# Reshaping a nanobody against a helix-turn-helix protein

The target is a helix-turn-helix domain-containing protein from Alcaligenaceae, possibly a single domain of it. The site consists mostly of helical surface, with a few loop residues.

Target sequence: MDTKPCHEPLLRACHLVGGQAALARLLGVAPSTVNQWVTLVRPIPFERCLGIEAAVAAQVVCEELLPSFNWAALRKRGRARKRRGVAVSELAALDPAHA

Starting nanobody: QVQLVETGGGLVQAGGSLRLSCATSGFTFSSSSGGWYRQAPGKERELVASILSNGNTFYADSVKGRFTISRDNAKNTISLEMNSLKPDDTAVYYCNIEDLGYDGYSNWGQGTQVTVSS

The predicted pose of the binder on its target:
Amino acid sequence: MDTKPCHEPLLRACHLVGGQAALARLLGVAPSTVNQWVTLVRPIPFERCLGIEAAVAAQVVCEELLPSFNWAALRKRGRARKRRGVAVSELAALDPAHA
Amino acid sequence: QVQLVETGGGLVQAGGSLRLSCATSGFTFSSSSGGWYRQAPGKERELVASILSNGNTFYADSVKGRFTISRDNAKNTISLEMNSLKPDDTAVYYCNIEDLGYDGYSNWGQGTQVTVSS
Repeated sequence: MDTKPCHEPLLRACHLVGGQAALARLLGVAPSTVNQWVTLVRPIPFERCLGIEAAVAAQVVCEELLPSFNWAALRKRGRARKRRGVAVSELAALDPAHA
Repeated sequence: QVQLVETGGGLVQAGGSLRLSCATSGFTFSSSSGGWYRQAPGKERELVASILSNGNTFYADSVKGRFTISRDNAKNTISLEMNSLKPDDTAVYYCNIEDLGYDGYSNWGQGTQVTVSS
């Protein structure tokens, strides 16, 4: 069978939101840009992977979308800096008075 | 122009089965991918199942093990076999197929109603 390779995780993300055109609208890019990523003409920029993951409620994750990027390092830094909103507001309220 | 015709909807009792079919024309089916979607009243349209040109499939968790998507390149169709239907499966079902060789161009049809009575 002579099938061209494609970006299967990205296509899954596209389908989850209603197709390539739907994903393009959500990201603010041309539909042809999404198709270039799907057909492996260009890699997805790592910043776009974050938006795609959010758009599909993490049903497709950045690690699938761009496996060559060090997502573990990015996610570790995010967890260390950001706590859920309560923790951030609690630290701000307590830390300046008692540190 | 790309045309999609969904068929196979209807009224069925819970536990029953239906087979939806989507016939396409106007683009290169062998380089296409796509799937079936559904929309219940007051809800957003959601993916049910998708199938890639190489035959790889993906299913929503709510339908895994009950629904099977398939494609027939000779007939330019994708089909959805629905078994063990539940009232929660009641929705209008839409087919969407995109042509990867034509910038992912696709259209939506009018849909076919599936009603599952308890």

Every structure and binding effect described here is predicted by computer rather than measured. Residues are numbered sequentially along each chain, without an antibody numbering scheme.

At the start, the binder's Tyr37, Leu47, Ser50 and Glu98 surround target His15. Of the three binding loops, CDR2 meets target Glu8, Leu11, Arg12 and Leu16, while CDR3 reaches Gln20, Asn35 and Val38. Each round applies swaps to the parent sequence, the best design so far, and is judged against it.

## Round 1: S33I+L100V

Ser33 in CDR1 grazes target Leu11 and His15. Leu100 in CDR3 rests against target Leu11 and Val38, and its backbone hydrogen-bonds to Asn35. The variant is expected to be a much weaker binder. No reliable pose emerges, perhaps because side chains that branch near the backbone fit poorly here.

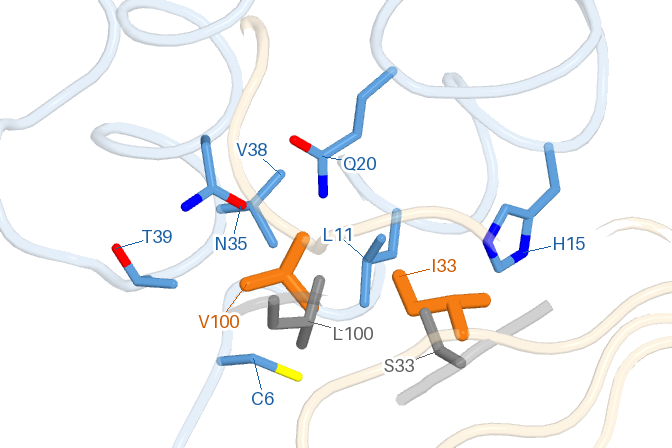
S33I and L100V near target Leu11, His15 and Val38, with old side chains gray, new ones orange and target residues blue. Throughout, dashed lines are the polar contacts of just the one model drawn; the text goes by what most predictions agree on, which may be fewer bonds.

## Round 2: N54K+G104E

Asn54 in CDR2 hydrogen-bonds to target Glu8, and the backbone of Gly104 in CDR3 to target Asn35. These swaps are predicted to destabilize the complex severely. Although lysine could in principle pair with Glu8, the binder's placement is too uncertain to show any contacts.

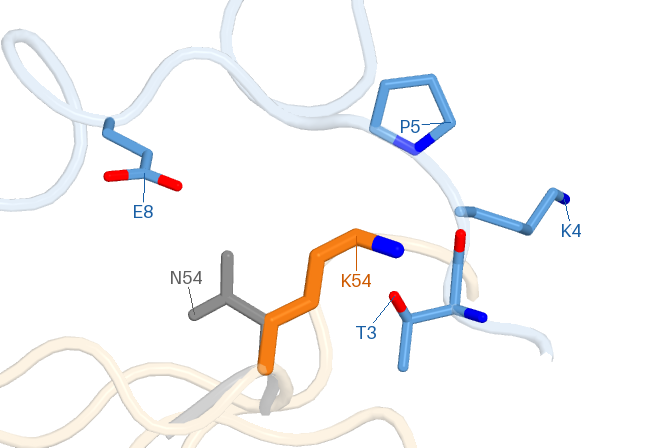
N54K near target Lys4 and Glu8.

## Round 3: S33V+S50N+L100Y

Ser50 in CDR2 hydrogen-bonds to target His15, which binder Ser33 skims, while binder Leu100 lies against target Leu11 and Val38. By the model, the variant is far less likely to bind. It has no dependable pose; three larger side chains may crowd the site.

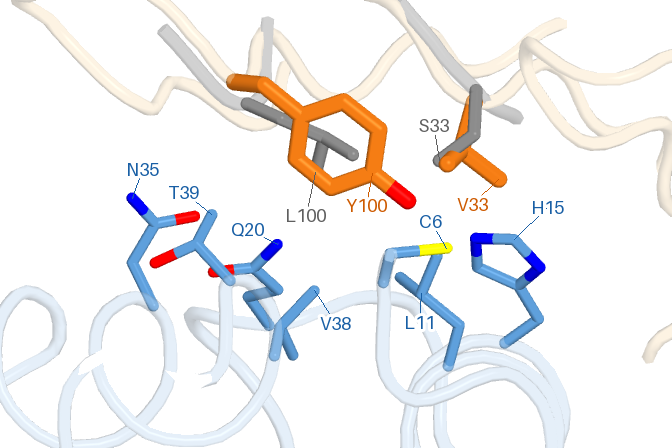
S33V and L100Y near target Leu11, His15 and Val38.

## Round 4: S50T+E98V+D103Y

Binder Ser50 and Glu98 both hydrogen-bond to target His15, and Glu98 also bonds to the backbone of target Gln20. Asp103 in CDR3 brushes target Gln20, Pro31, Ser32 and Asn35. The combination is expected to hurt badly. No convincing complex forms, possibly because valine cannot replace the glutamate's hydrogen bonds.

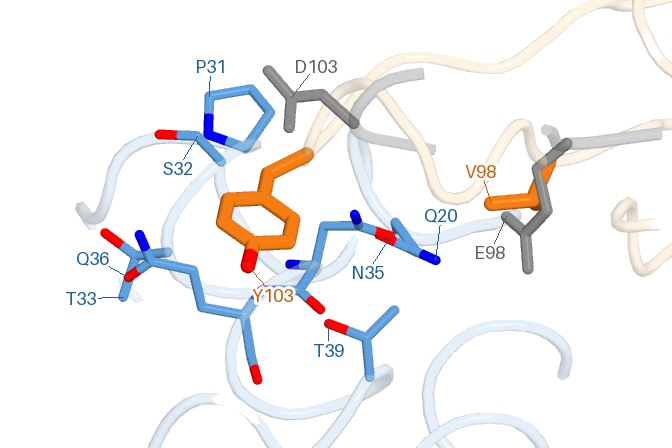
E98V and D103Y near target Gln20, Pro31 and Asn35.

## Round 5: N54S+N56D+E98F

Binder Asn54 and Asn56 hydrogen-bond to target Glu8, and binder Glu98 links target His15 and Gln20. The modelled interface deteriorates sharply, leaving no trustworthy pose. Aspartate may repel Glu8, and phenylalanine lacks the polar tip of the glutamate it replaces.

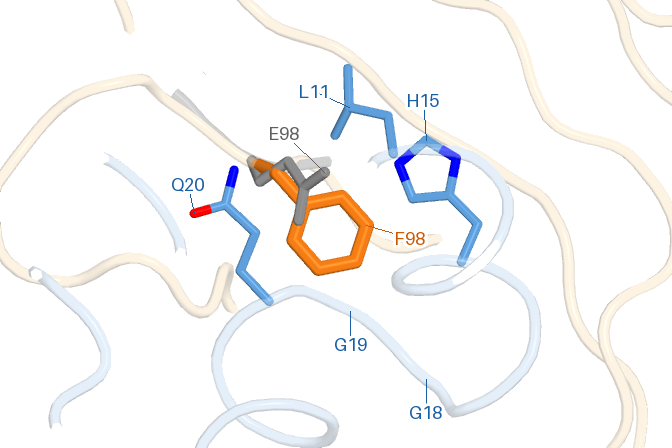
E98F near target His15 and Gln20.

## Round 6: G34L+N56G

Gly34 in CDR1 lies just within reach of target His15, and binder Asn56 bonds to target Glu8. A far weaker binder is expected. Its position is unresolved, but leucine may need more room than is available, while glycine removes a hydrogen-bonding side chain.

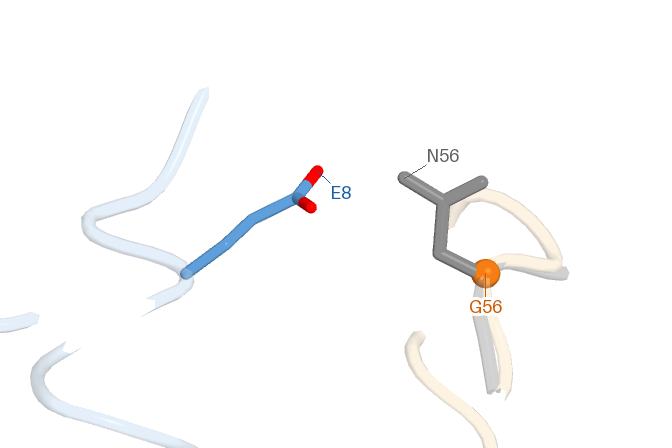
N56G beside target Glu8.

## Round 7: S33H+G104K

Binder Ser33 lightly contacts target Leu11 and His15, and the backbone of binder Gly104 bonds to target Asn35. The pair is predicted to destabilize the complex. His33 now presses against Leu11 and His15, but the binder shifts and Lys104 holds no lasting contact. The added packing apparently fails to offset these changes.

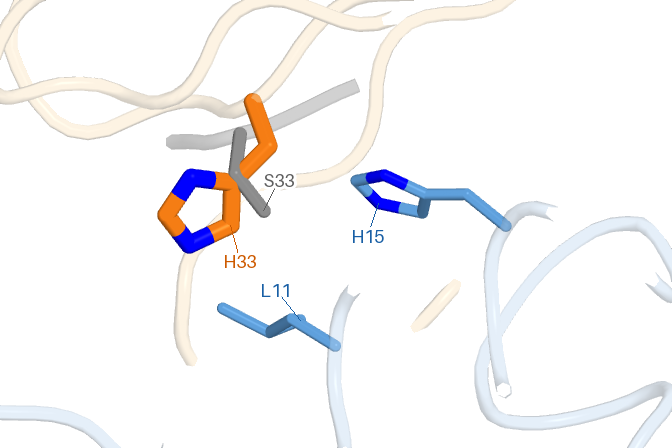
S33H beside target Leu11 and His15.

## Round 8: F58H+S106E

Phe58 in CDR2 lies against target Arg12 and Leu16, whereas Ser106 in CDR3 has no regular partner. The modelled interface improves, and this variant becomes the parent sequence.

His58 keeps only the Arg12 contact, and Glu106 forms a salt bridge with target Arg25. Binder Glu98 also gains packing with target Gly19, and binder Leu100 with target Thr39. Pairing opposite charges at a previously idle position is the likeliest benefit, although neither swap is tested alone.

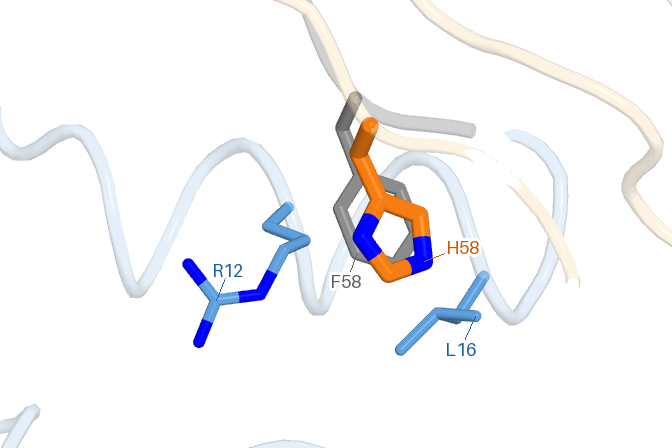
F58H beside target Arg12 and Leu16.

## Round 9: S33Q+L52F

In the new parent sequence, Ser33 hydrogen-bonds to target His15, and Leu52 in CDR2 sits against target Glu8 and Leu11. The swaps are expected to hurt greatly. The binder cannot be placed reliably, suggesting that one or both larger side chains overfill their space.

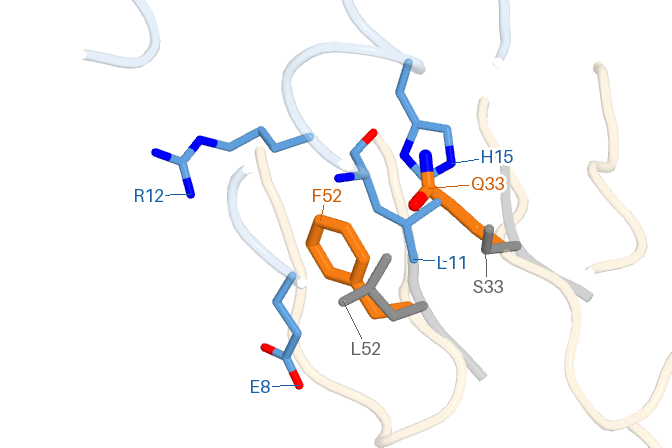
S33Q and L52F near target Glu8, Leu11 and His15.

## Round 10: E98D+G104D+E106D

In CDR3, Glu98 contacts target Gly19 and the Gln20 backbone, Gly104 grazes target Ala21, and Glu106 pairs with target Arg25. The model makes binding much less likely and offers no firm pose. Aspartate keeps glutamate's charge but is one carbon shorter, so it may fall short of these partners. Replacing the glycine could also strain the loop.

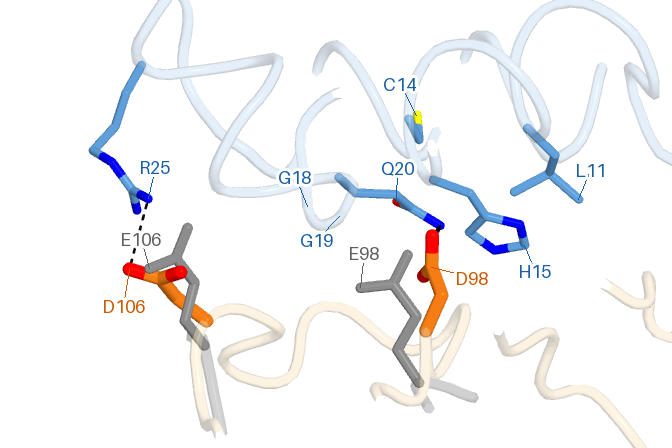
E98D and E106D near target Gly19, Gln20 and Arg25.

## Round 11: S53T+H58F+L100V

Ser53 in CDR2 has no consistent contact, and binder His58 rests on target Arg12. Binder Leu100 now meets target Cys6 and Thr39, with its backbone bonded to Asn35. This variant is expected to be a weaker binder.

Thr53 skims target Thr3, Cys6, Glu8 and Leu11, and Phe58 retains Arg12. Val100 touches target Leu11 and makes backbone hydrogen bonds to Gln20 and Asn35. Losing leucine's reach to Cys6 and Thr39 may outweigh these gains.

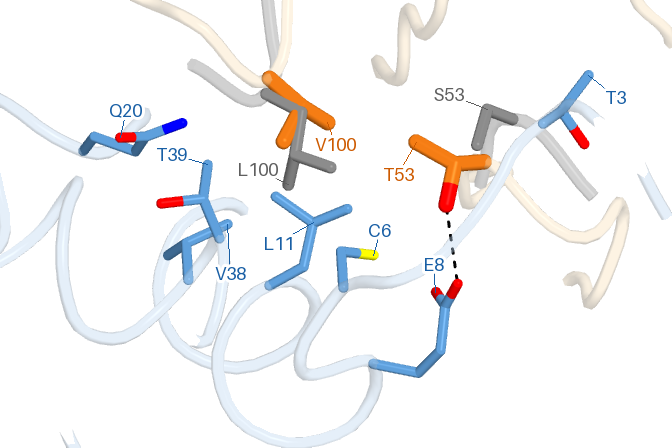
S53T and L100V near target Cys6, Leu11 and Thr39.

## Round 12: H58F+L100V

Binder His58 again starts against target Arg12, and binder Leu100 against target Cys6 and Thr39. The modelled interface deteriorates, so a loss occurs even without S53T. Phe58 keeps Arg12 and binder Ser50 gains a hydrogen bond to target His15, but Val100 holds only its backbone bond to target Asn35. Lost leucine packing is again plausible, though removing His58 may contribute.

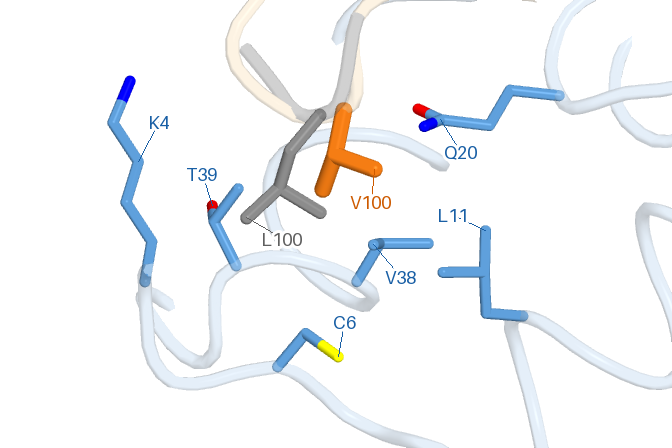
L100V near target Cys6, Leu11 and Thr39.

## Round 13: S53R+G104M

Binder Ser53 has no stable partner, and binder Gly104 only brushes target Ala21. Enlarging both is predicted to destabilize the complex heavily. Without a credible pose, contacts cannot explain the loss, but a position that touches little evidently need not be free to change.

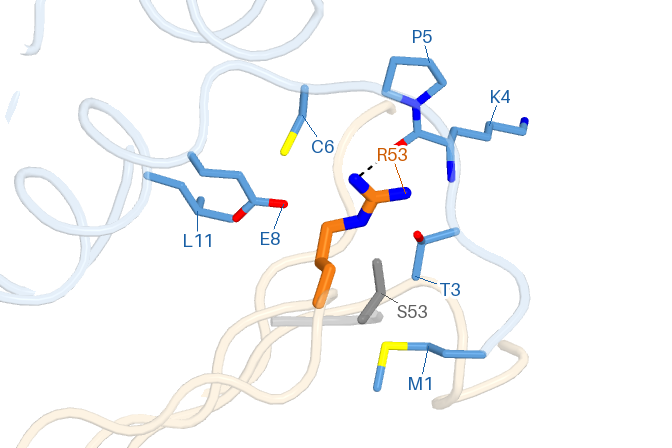
S53R near target Thr3, Cys6 and Glu8.

## Round 14: S33V+N96P

Binder Ser33 bonds to target His15, and Asn96, at the base of CDR3, skirts target Gly18. By the model, this design is much less likely to bind, and its placement is uncertain. Valine lacks serine's hydroxyl, and proline may distort the backbone leading into the loop.

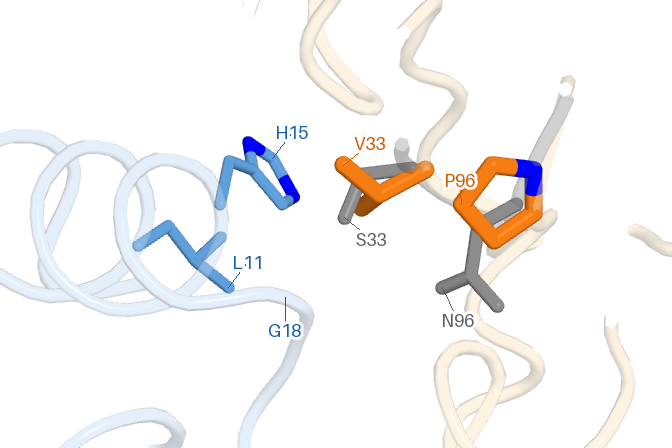
S33V and N96P near target His15 and Gly18.

## Round 15: N54S+G101V+D103P

Binder Asn54 hydrogen-bonds to target Glu8. In CDR3, Gly101 grazes target Asn35, and Asp103 now lacks a persistent contact. The variant is expected to be a stronger binder, and all three swaps join the parent sequence.

Ser54 preserves the Glu8 bond, the Val101 backbone bonds to Asn35, and Pro103 settles against target Gln20. Binder Ser33 and Glu98 gain packing with target His15 as binder Ser50 loses it. Binder Leu100 trades its contact with target Thr39 for a backbone bond to Gln20. Replacing glycine and adding proline may stiffen CDR3 in a suitable shape, though no single swap can be credited.

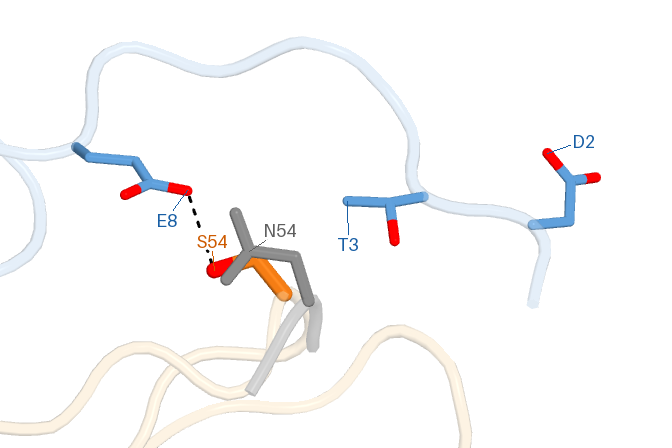
N54S near target Thr3 and Glu8.

## Round 16: S33V+L100F

Binder Ser33 both bonds to and leans on target His15. Binder Leu100 touches target Cys6, with backbone bonds to Gln20 and Asn35. The swaps are expected to hurt severely, and no clear pose remains. The missing hydroxyl, the bulky ring or both could be responsible.

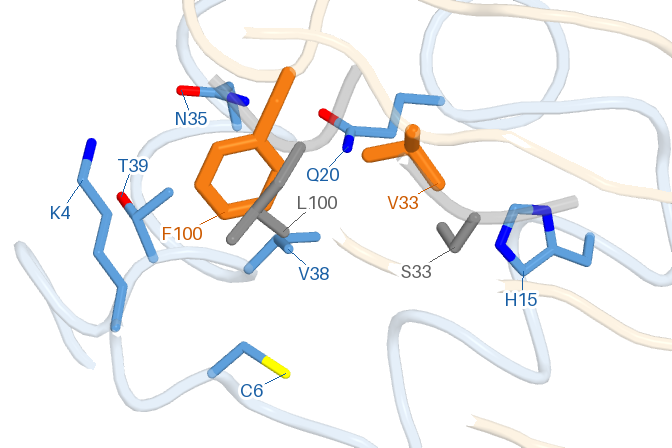
S33V and L100F near target Cys6, His15 and Asn35.

## Round 17: H58Q+E98D

Binder His58 contacts target Arg12. Binder Glu98 fits against target His15, Gly19 and Gln20, bonding to the Gln20 backbone. The modelled interface deteriorates greatly, and its new contacts cannot be assigned. As in round 10, the shorter acid may miss its partner, although losing the histidine ring could also matter.

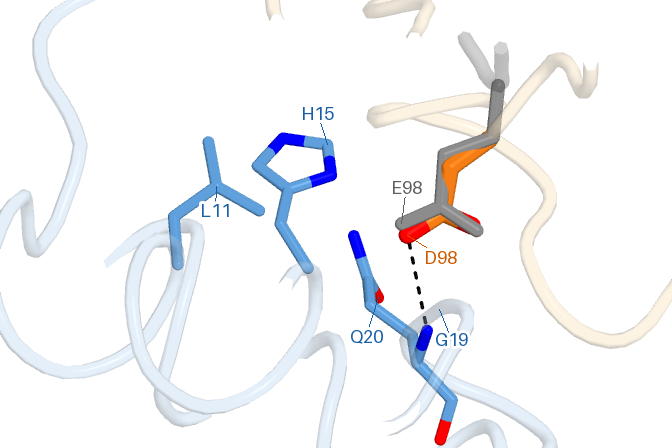
E98D near target His15, Gly19 and Gln20.

## Round 18: Y102D+Y105F

Neither Tyr102 nor Tyr105 in CDR3 maintains contact with the target. Swapping them is predicted to stabilize the complex, and both changes are kept. Asp102 still has no steady partner, Phe105 just reaches target Ala21, and binder Val101 loses its backbone bond to target Asn35. These contacts do not explain the gain.

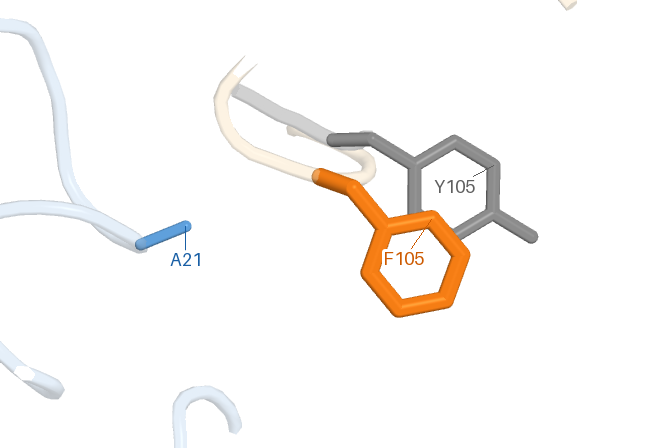
Y105F beside target Ala21.

## The final design: N54S+F58H+G101V+Y102D+D103P+Y105F+S106E

The best design combines the swaps of rounds 8, 15 and 18. It is expected to be a much stronger binder than the starting nanobody, although confidence in its modelled interface is moderate.

Final sequence: QVQLVETGGGLVQAGGSLRLSCATSGFTFSSSSGGWYRQAPGKERELVASILSSGNTHYADSVKGRFTISRDNAKNTISLEMNSLKPDDTAVYYCNIEDLVDPGFENWGQGTQVTVSS

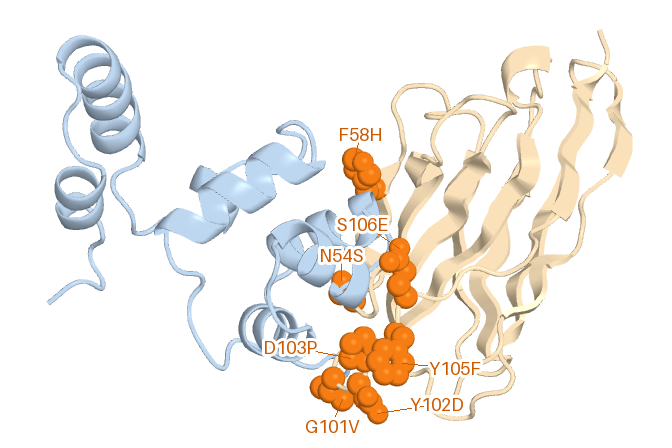
The final complex, with the target pale blue, the binder pale orange and side chains that differ from the start as orange spheres.

## What this target wants from a binder

The predictions favor a close fit around target His15, supplied by a small hydrogen-bonding Ser33, an aromatic Tyr37 and a long, acidic Glu98 that also bonds to target Gln20. Framework Leu47 and Trp108 add packing against target Leu16 and Gly18, respectively.

In CDR2, they favor neutral polar partners for target Glu8, here Ser54 and Asn56, alongside the aliphatic Leu52 against target Leu11 and the His58 ring against target Arg12. In CDR3, they favor Leu100, whose side chain reaches target Cys6 while its backbone bonds to Gln20 and Asn35. Binder Pro103 against target Gln20 and binder Glu106 opposite target Arg25 complete the interface.

Designs fare worse in the model when they enlarge Ser33, replace Ser50, Glu98 or Gly104, or exchange Leu100 for valine or an aromatic residue. Because every swap comes with others, these are recurring patterns rather than isolated effects. Together they argue for avoiding extra bulk around target His15 and seeking gains through charge pairing and loop changes nearer the rim.